Scientist: What surface does this 94-residue minibinder cover? Its target is the H3 lysine-79 specific histone-lysine N-methyltransferase from Trypanosomatidae.

The target sequence is: MDARVHRSKRGCGRVLKRSRASSPEVVAEVGTGRPGDPFVLPLRSSPNGSGCHHCPEHSCDCLYVSKELERCYLSLQVSRQVTCKGRRELCAKSVLPPFVARLLRVANVTADDTFYDLGCGNGSVLFHVALATGASCVGVEINEHNAKVAKEAWTHLRPVFEKRRGRKLDVSIVCGDFCKVLKQDNYFSSSCVVWIANLLMPRFVNHYLSERLRSLPIGSRVLCMEDLYPHSRSVAAARDPDAFEKFEMVDYRWQEDSVEWSPASGPFYLYIKRS

The starting binder is: MELEKNEDGKYSIDDLYDALKEDLDELLEEEDHELDDDIQDFFESFFNFILDEVMTLESLANGEFDQEQFDEIMDYSYGPGAFFEVLKEMFIEN

Here is the predicted structure of the unmutated complex.
């Protein structure tokens, strides 16, 4: 609903158009989600109720999660470590709660889904997803220190988040290489959502991931930051017709101030398994 | 890895596969590690990645590629050298 102009007659006899005191600011995705025209979600000009500038809803968990995560990790007095020389995929900084909120919205994550974070770091994304959706969450992290931090963080956050949501929350953290985990069919045996913050991964690792994800159940969603199927888009569809046939592909841009490493926006991708 | 050009100054895609496979076998021998299905799958995926990123439809149809394509394969920061380093870290050292 857009701003409306109201009028009434007053003073010197002028006719004033009636307007409502205000119209709610409507913030919605702009674009088509096709290559070259990704979906963009503008920031709100002012916060909506108890929500933030990033979320279109009147309320959201973003500020609460930000504060609780900060308090938790400060009390643990820990930081992420780089464990593998030359393996840049292990050094990625985290996305922020507004970005997670948008991921949950665009992928329609529900309590009936299992949410996978491949390379989950200290677990911050998993905990937000569990709180906001009630979905079962599984994080895979190769860095032993980061995995230990994530497990310890969950023991502290779990009772607080469960009280806030009013139900039990299921989060598991596995210390391991997600490439080996992808070969275990039981991880993808039911409706799922897979999140991969793959900006710094070698392209051949991304290619390997893209091959393993073709076996996901129909209705599963993949969210990532580097395009996994570049040869199945508009021009390259003939070179990878399998991916083009199996997935609906939707291009997005993340909002300003929604990642830890930059105030700038950037691309992210949604793949929906259709066959 | 060593490849030879044919009479037309082009390389064979099959020769590329064979050369990379020899490098893989040499790495595994040096590490005293058997070739398992996980390593084979990762290797095949890498080879397909090269084909998808570097080869034209004409190259694939003829089974051949030129010097420019060879240089592109070797000049990628994620080329064969990087691949074998990651393979060793993921499947041998862990």
């Amino acid at each position: 609903m857009d701003a409306r102009v109201h009028r009434s007659k007053r003073g010197c006899g002028r006719v004033l158009k009636r307007s409502r005191a205000s119209s709610p600011e409507v913030v919605a995705e702009v674009g088509t989600g096709r290559p070259g025209d990704p979906f963009v979600l503008p920031l709100r000009s002012s916060p909506n109720g108890s929500g933030c500038h990033h979320c279109p809803e009147h309320s959201c968990d973003c500020l609460y999660v930000s504060k609780e995560l900060e308090r938790c990790y400060l009390s643990l007095q820990v930081s992420r470590q780089v464990t593998c020389k030359g393996r840049r995929e292990l050094c990625a900084k985290s996305v922020l709660p507004p970005f997670v909120a948008r991921l949950l919205r665009v992928a329609n994550v529900t309590a009936d889904d299992t949410f996978y974070d491949l390379g989950c770091g200290n677990g911050s994304v998993l905990f937000h997803v569990a709180l906001a959706t009630g979905a079962s969450c599984v994080g895979v992290e190769i860095n032993e220190h980061n995995a230990k931090v994530a497990k310890e963080a969950w023991t502290h956050l779990r009772p607080v988040f469960e009280k806030r949501r009013g139900r039990k929350l299921d989060v598991s953290i596995v210390c391991g290489d997600f490439c080996k985990v992808l070969k275990q069919d039981n991880y993808f045996s039911s409706s799922c959502v897979v999140w991969i913050a793959n900006l710094l991964m070698p392209r051949f690792v991304n290619h390997y991931l893209s091959e393993r994800l073709r076996s996901l159940p129909i209705g599963s969603r993949v969210l990532c930051m580097e395009d996994l199927y570049p040869h199945s888009r508009s021009v390259a569809a003939a070179r990878d017709p399998d991916a083009f046939e199996k997935f609906e592909m939707v291009d997005y841009r993340w909002q300003e101030d929604s990642v830890e490493w930059s105030p700038a926006s950037g691309p992210f991708y949604l793949y929906i398994k259709r066959s | 890895m060593e490849l030879e050009k044919n009479e037309d100054g082009k390389y064979s895609i099959d020769d590329l596969y064979d050369a990379l496979k020899e490098d893989l076998d040499e790495l595994l021998e040096e590490e005293d590690h058997e070739l398992d299905d996980d390593i084979q799958d990762f290797f095949e995926s890498f080879f397909n990645f090269i084909l998808d990123e570097v080869m034209t439809l004409e190259s694939l149809a003829n089974g051949e590629f030129d010097q420019e394509q060879f240089d592109e394969i070797m000049d990628y920061s994620y080329g064969p050298g990087a691949f074998f380093e990651v393979l060793k870290e993921m499947f041998i050292e862990n």

Colleague: It covers a largely helical patch where the target's aromatic F204, H207 and Y208 lie among the charged K183, R203 and E211. Every structure and binding outcome here is computed, not measured.

Scientist: In the first step, which direction does predicted binding move with F49D?

Colleague: Sharply downward. The binder's F49, in helix 2, rests against the target's R203, F204 and H207, and with aspartate there the binder has no reliable placement. A short, charged side chain is probably a poor substitute for a ring on this aromatic surface. The starting design remains the current lead.

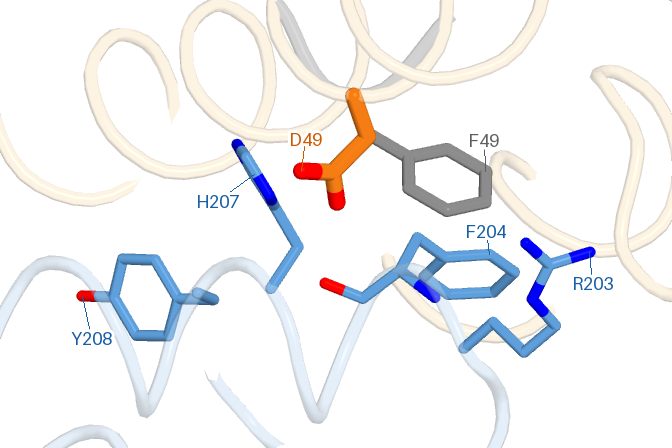
F49D is laid onto the earlier pose, with the old side chain gray, the new one orange and target residues R203, F204, H207 and Y208 blue. The close-ups each come from a single predicted structure, whose polar contacts are dashed; the discussion ignores those that don't recur across predictions.

Scientist: Suppose I claim that D37Y+V86L and the current lead bind about equally. True or false?

Colleague: False; the variant is predicted to bind far worse. The binder's D37, in helix 2, has no lasting target contact, while V86 in helix 5 lies against the target's F204. The variant's pose is uncertain. The larger leucine might crowd that ring, but either substitution could be responsible.

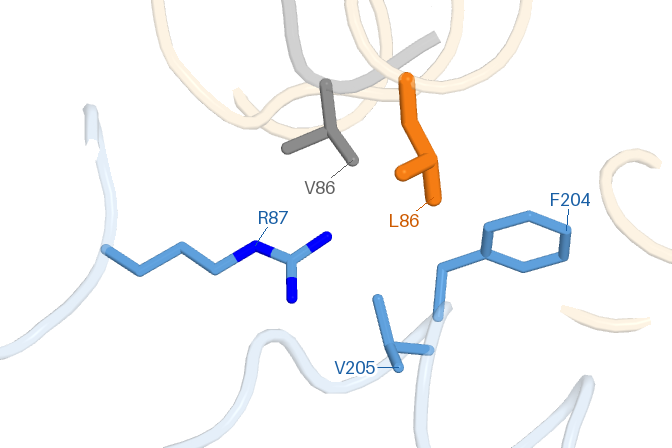
V86L is shown with target residues R87, F204 and V205.

Scientist: Does F91I weaken or strengthen the binder's grip?

Colleague: It weakens the predicted grip. The binder's F91, in helix 5, only grazes the target's K180. Isoleucine makes no persistent contact, and the binder sits differently. Losing so faint a contact hardly explains the result.

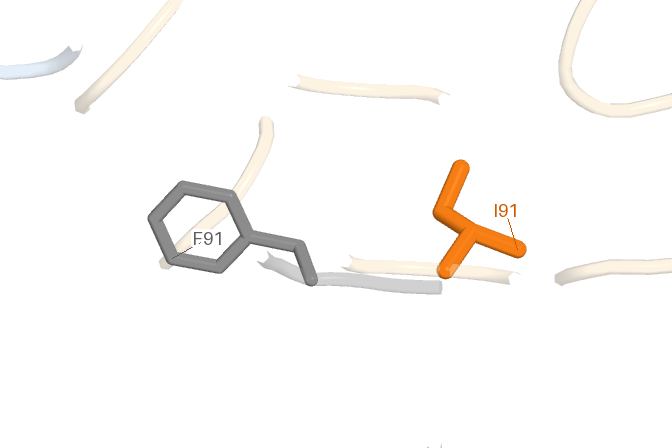
F91I is shown with the old binder laid onto the new pose and no target residue close enough to draw.

Scientist: Is G79M+F91Y predicted to improve on the current lead?

Colleague: No, it is a large setback. The binder's loop residue G79 brushes the target's F204, as its F91 does the target's K180, and the variant cannot be placed with confidence. Methionine adds bulk and restricts the loop, while tyrosine adds a hydroxyl, but their effects cannot be separated.

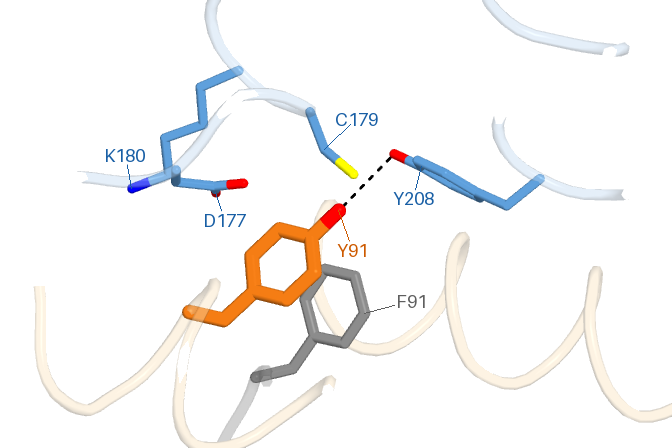
F91Y is shown with target residues D177, C179, K180 and Y208.

Scientist: True or false: D38E+F42L changes binding very little.

Colleague: True, as predicted, although the pose changes. In binder helix 2, D38 forms a salt bridge with the target's K183, and F42 lies against the target's F204 and Y208. Afterward, E38 hydrogen-bonds to the target's H207, and L42 meets the target's R203, F204 and H207. The new contacts may offset the lost ones. The current lead stays.

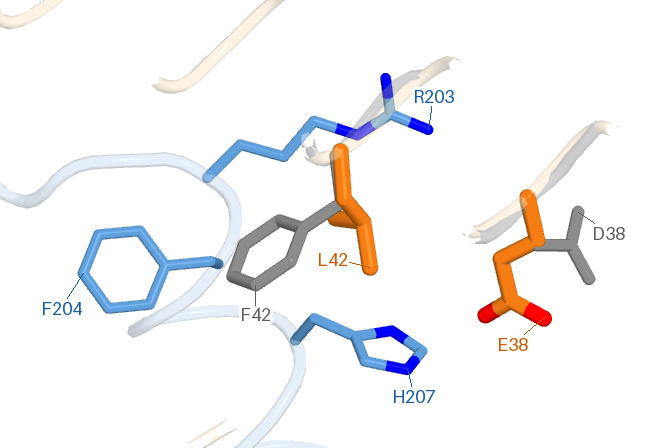
D38E+F42L is shown with target residues R203, F204 and H207, the old binder laid onto the new pose.

Scientist: Which way does binding move with E53L?

Colleague: Far downward in the prediction. The binder's E53, in helix 2, lies along the target's R203, forms a salt bridge with it and hydrogen-bonds to the target's H231. Leucine can make neither polar interaction, which may be why no dependable pose emerges.

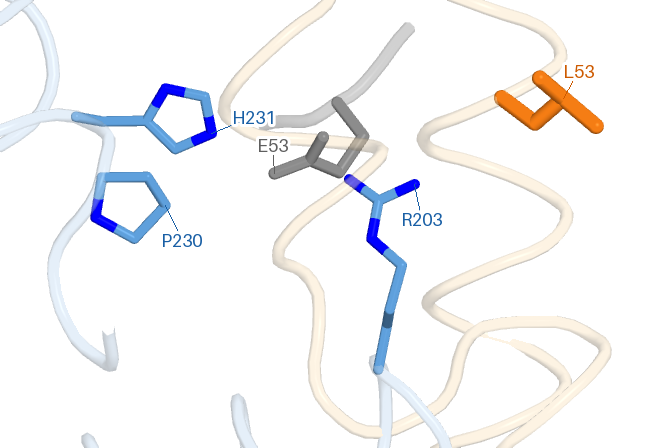
E53L is laid onto the earlier pose beside target residues R203, P230 and H231.

Scientist: My claim is that F49L binds about as well as the current lead. True or false?

Colleague: False; its computed binding is far worse. The binder's F49 contacts with the target's R203, F204 and H207 give way to an uncertain placement. Leucine is still hydrophobic, so this position seems to need the size or flat face of the ring as well.

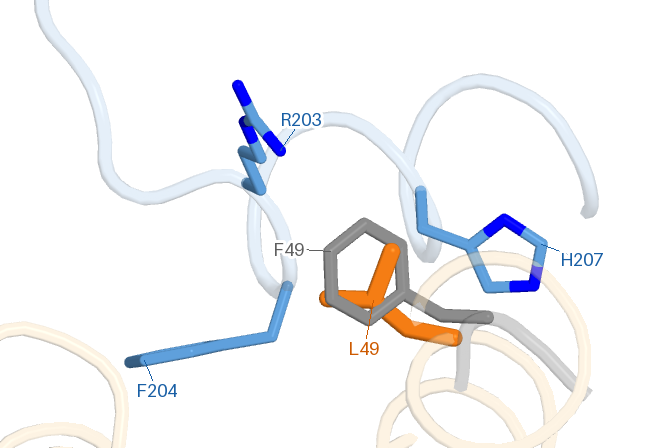
F49L is shown with target residues R203, F204 and H207.

Scientist: Does A82G loosen or tighten the grip?

Colleague: It tightens the predicted grip, and this variant becomes the current lead. The binder's loop residue A82 sits against the target's F204, whereas glycine only skims it. The binder's E53 also stops nestling against the target's R203. These losses do not explain a gain; perhaps removing the methyl group lets the loop adopt a more comfortable shape.

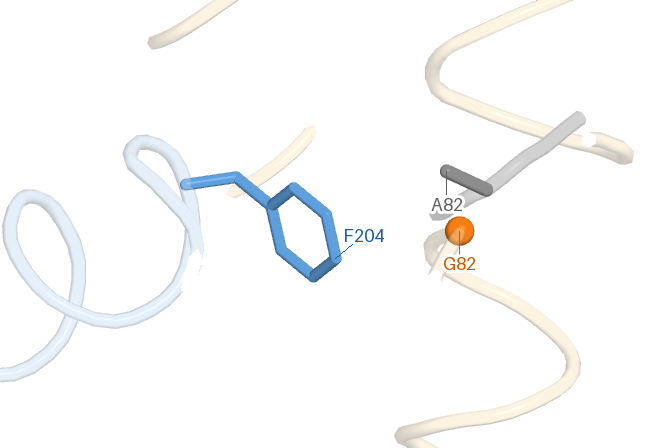
A82G is shown with target residue F204.

Scientist: With A82G carried forward, is N48V+F83L predicted to be an improvement?

Colleague: No, it falls far behind. The binder's N48, in helix 2, lightly touches the target's H207 and E211, and its F83, in helix 5, presses against the target's F204. The variant has no trustworthy pose. Losing either an amide near polar residues or a ring against a ring could be costly.

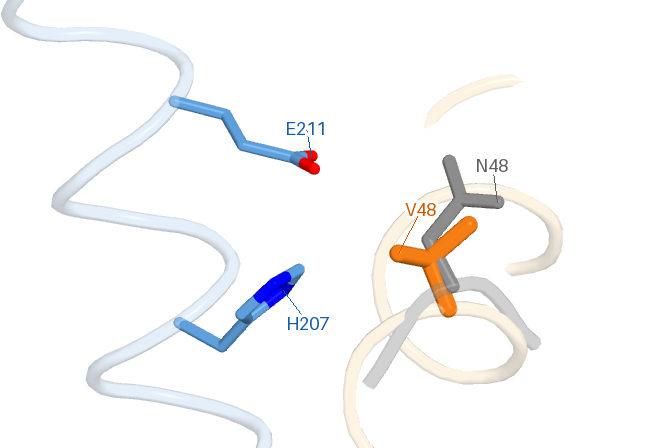
N48V is laid onto the earlier pose beside target residues H207 and E211.

Scientist: True or false: L57E+G81D makes little difference to binding.

Colleague: False; predicted binding improves, and both substitutions join A82G in the current lead. In binder helix 3, L57 has no stable target contact, while E57 just reaches the target's R239. The binder's loop position 81 brushes the target's P202 and F204 before and after, and its M90 loses contact with the target's D177. Added negative charge may suit the arginines around this site, but neither substitution can take the credit alone.

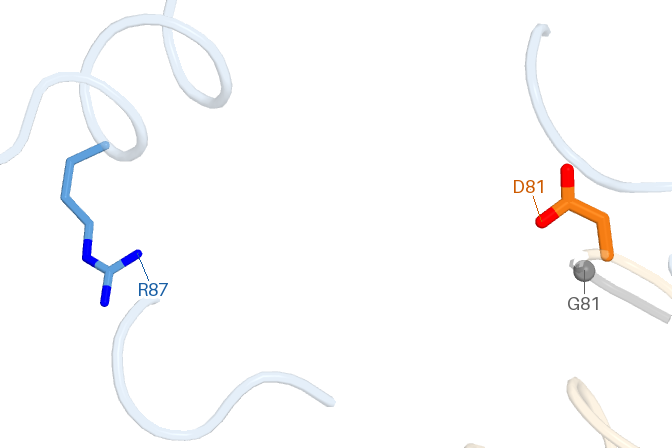
G81D is shown with target residue R87.

Scientist: In which direction does the step D52S+E57S move binding?

Colleague: Nowhere; the prediction stays about flat, so the current lead is kept. The binder's D52, in helix 2, has a backbone hydrogen bond with the target's R239, while S52 only grazes the target's H231 and R239. Binder position 57 loses its faint contact with that arginine. Both acids therefore look dispensable, which hints that G81D matters in the previous step without proving it.

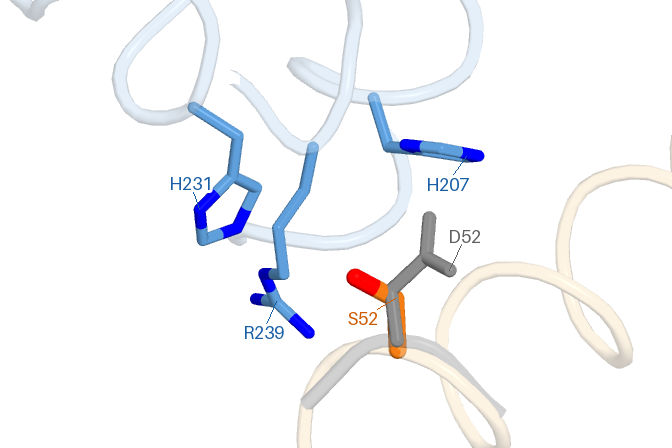
D52S is shown with target residues H207, H231 and R239.

Scientist: Say F49S and the current lead bind about equally. Is that true?

Colleague: No; the variant is expected to bind far worse. Serine still meets the target's F204 and H207 but loses the phenylalanine's contact with R203. The binder's F42 and S45 gain packing against the target's V205 and H207 respectively, and its Y76 hydrogen-bonds to the target's F204 backbone. However, hydrogen bonds from binder S45 to target E211 and from binder D52 to target R239 disappear. The rearrangement apparently cannot make up for the missing ring.

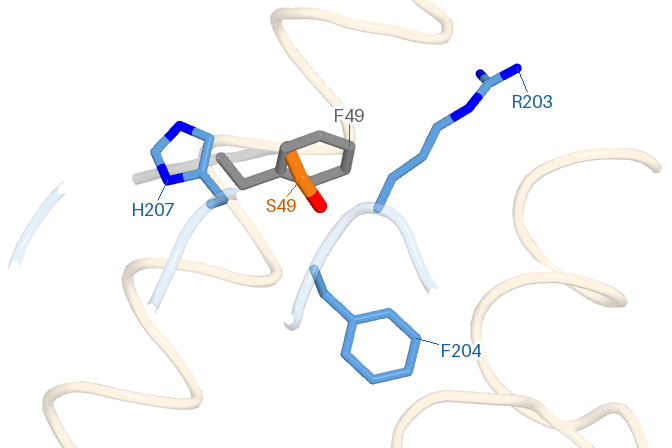
F49S is shown with target residues R203, F204 and H207.

Scientist: Does F42L alone weaken or strengthen the hold?

Colleague: It greatly weakens the modelled hold. The binder's F42 spans the target's F204 and Y208, while leucine reaches only Y208. New contacts from binder D81 and V86 to target P202 do not appear to compensate. The same leucine is tolerated alongside D38E in the starting design, but in a different pose where it still meets the target's F204, so losing that contact may be the cost here.

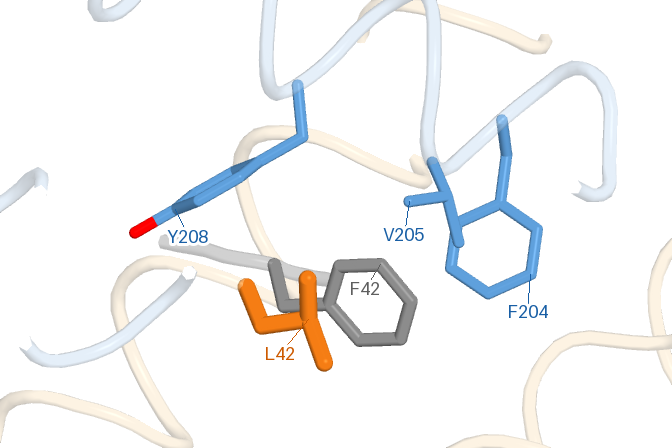
F42L is shown with target residues F204, V205 and Y208.

Scientist: Is S45V+M90Y expected to improve on the current lead?

Colleague: No, it is predicted to be much worse. The binder's S45, in helix 2, hydrogen-bonds with the target's H207 and E211 and lies against Y208; valine keeps only the Y208 contact. In binder helix 5, M90 meets the target's C179, and tyrosine extends that to R87, I142 and D177. Losing the serine hydroxyl is a plausible cause, though the bulkier tyrosine could also hurt.

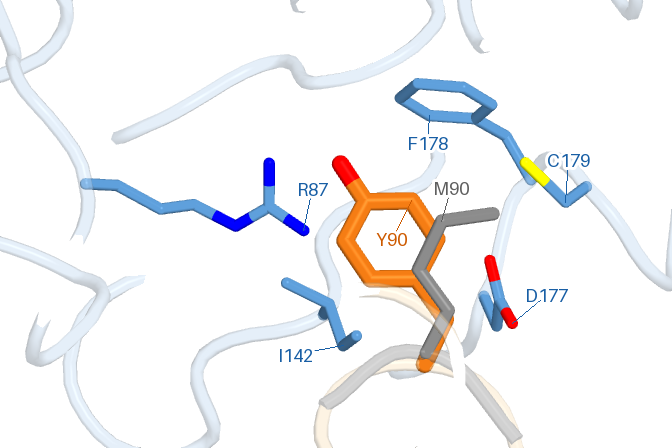
M90Y is shown with target residues R87, I142, D177, F178 and C179.

Scientist: True or false: S45W leaves binding nearly unchanged.

Colleague: False; computed binding deteriorates badly. The serine's hydrogen bonds with the target's H207 and E211 give way to a complex with no convincing arrangement. Tryptophan is probably too large for this close, polar spot beside the target's Y208.

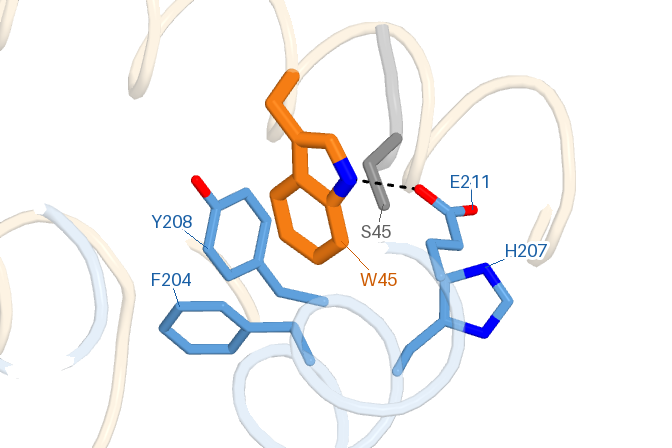
S45W is shown with target residues F204, H207, Y208 and E211.

Scientist: Where does binding go with D37N+F49E?

Colleague: Steeply downward, by prediction. In the current lead, binder D37 has a backbone hydrogen bond with target K183, and binder F49 covers target R203, F204 and H207. The variant's placement is unreliable. The other substitutions at position 49 make glutamate the likelier cause, although D37N is not tested alone.

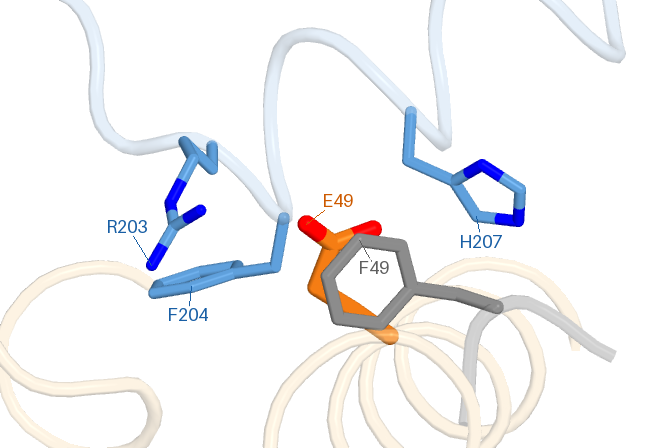
F49E is shown with target residues R203, F204 and H207.

Scientist: Which design is best overall?

Colleague: The one carrying L57E+G81D+A82G. It is predicted to bind far better than the start, with a confidently modelled interface.

Its sequence is: MELEKNEDGKYSIDDLYDALKEDLDELLEEEDHELDDDIQDFFESFFNFILDEVMTEESLANGEFDQEQFDEIMDYSYGPDGFFEVLKEMFIEN

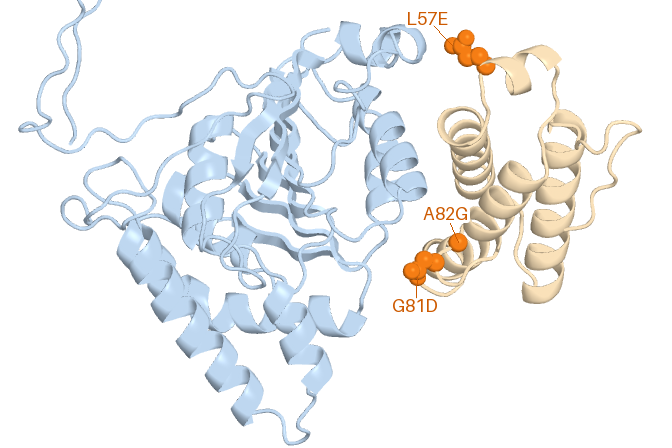
The whole final complex is shown with the target pale blue, the binder pale orange and the side chains that differ from the start as orange spheres.

Scientist: So what does this target want from a binder?

Colleague: The predictions favor a hydrophobic, largely aromatic cluster around the target's F204, supplied by the binder's F42, F46, F49, F83 and V86. The evidence is strongest for phenylalanine at 49, where aspartate, leucine and serine each fare far worse. Phenylalanine is also preferred at 42 in the final pose.

Around that cluster, they favor a small hydrogen-bonding side chain at binder position 45, facing the target's H207 and E211, and an acid at 53 for the target's R203 and R233. The binder's D38 and D41 add salt bridges to the target's K183. The predicted gains come at the margins, from glycine at binder position 82 and from acids introduced together at 57 and 81. The changes to avoid are shrinking or charging the central rings, putting bulk at 45 and making 53 hydrophobic.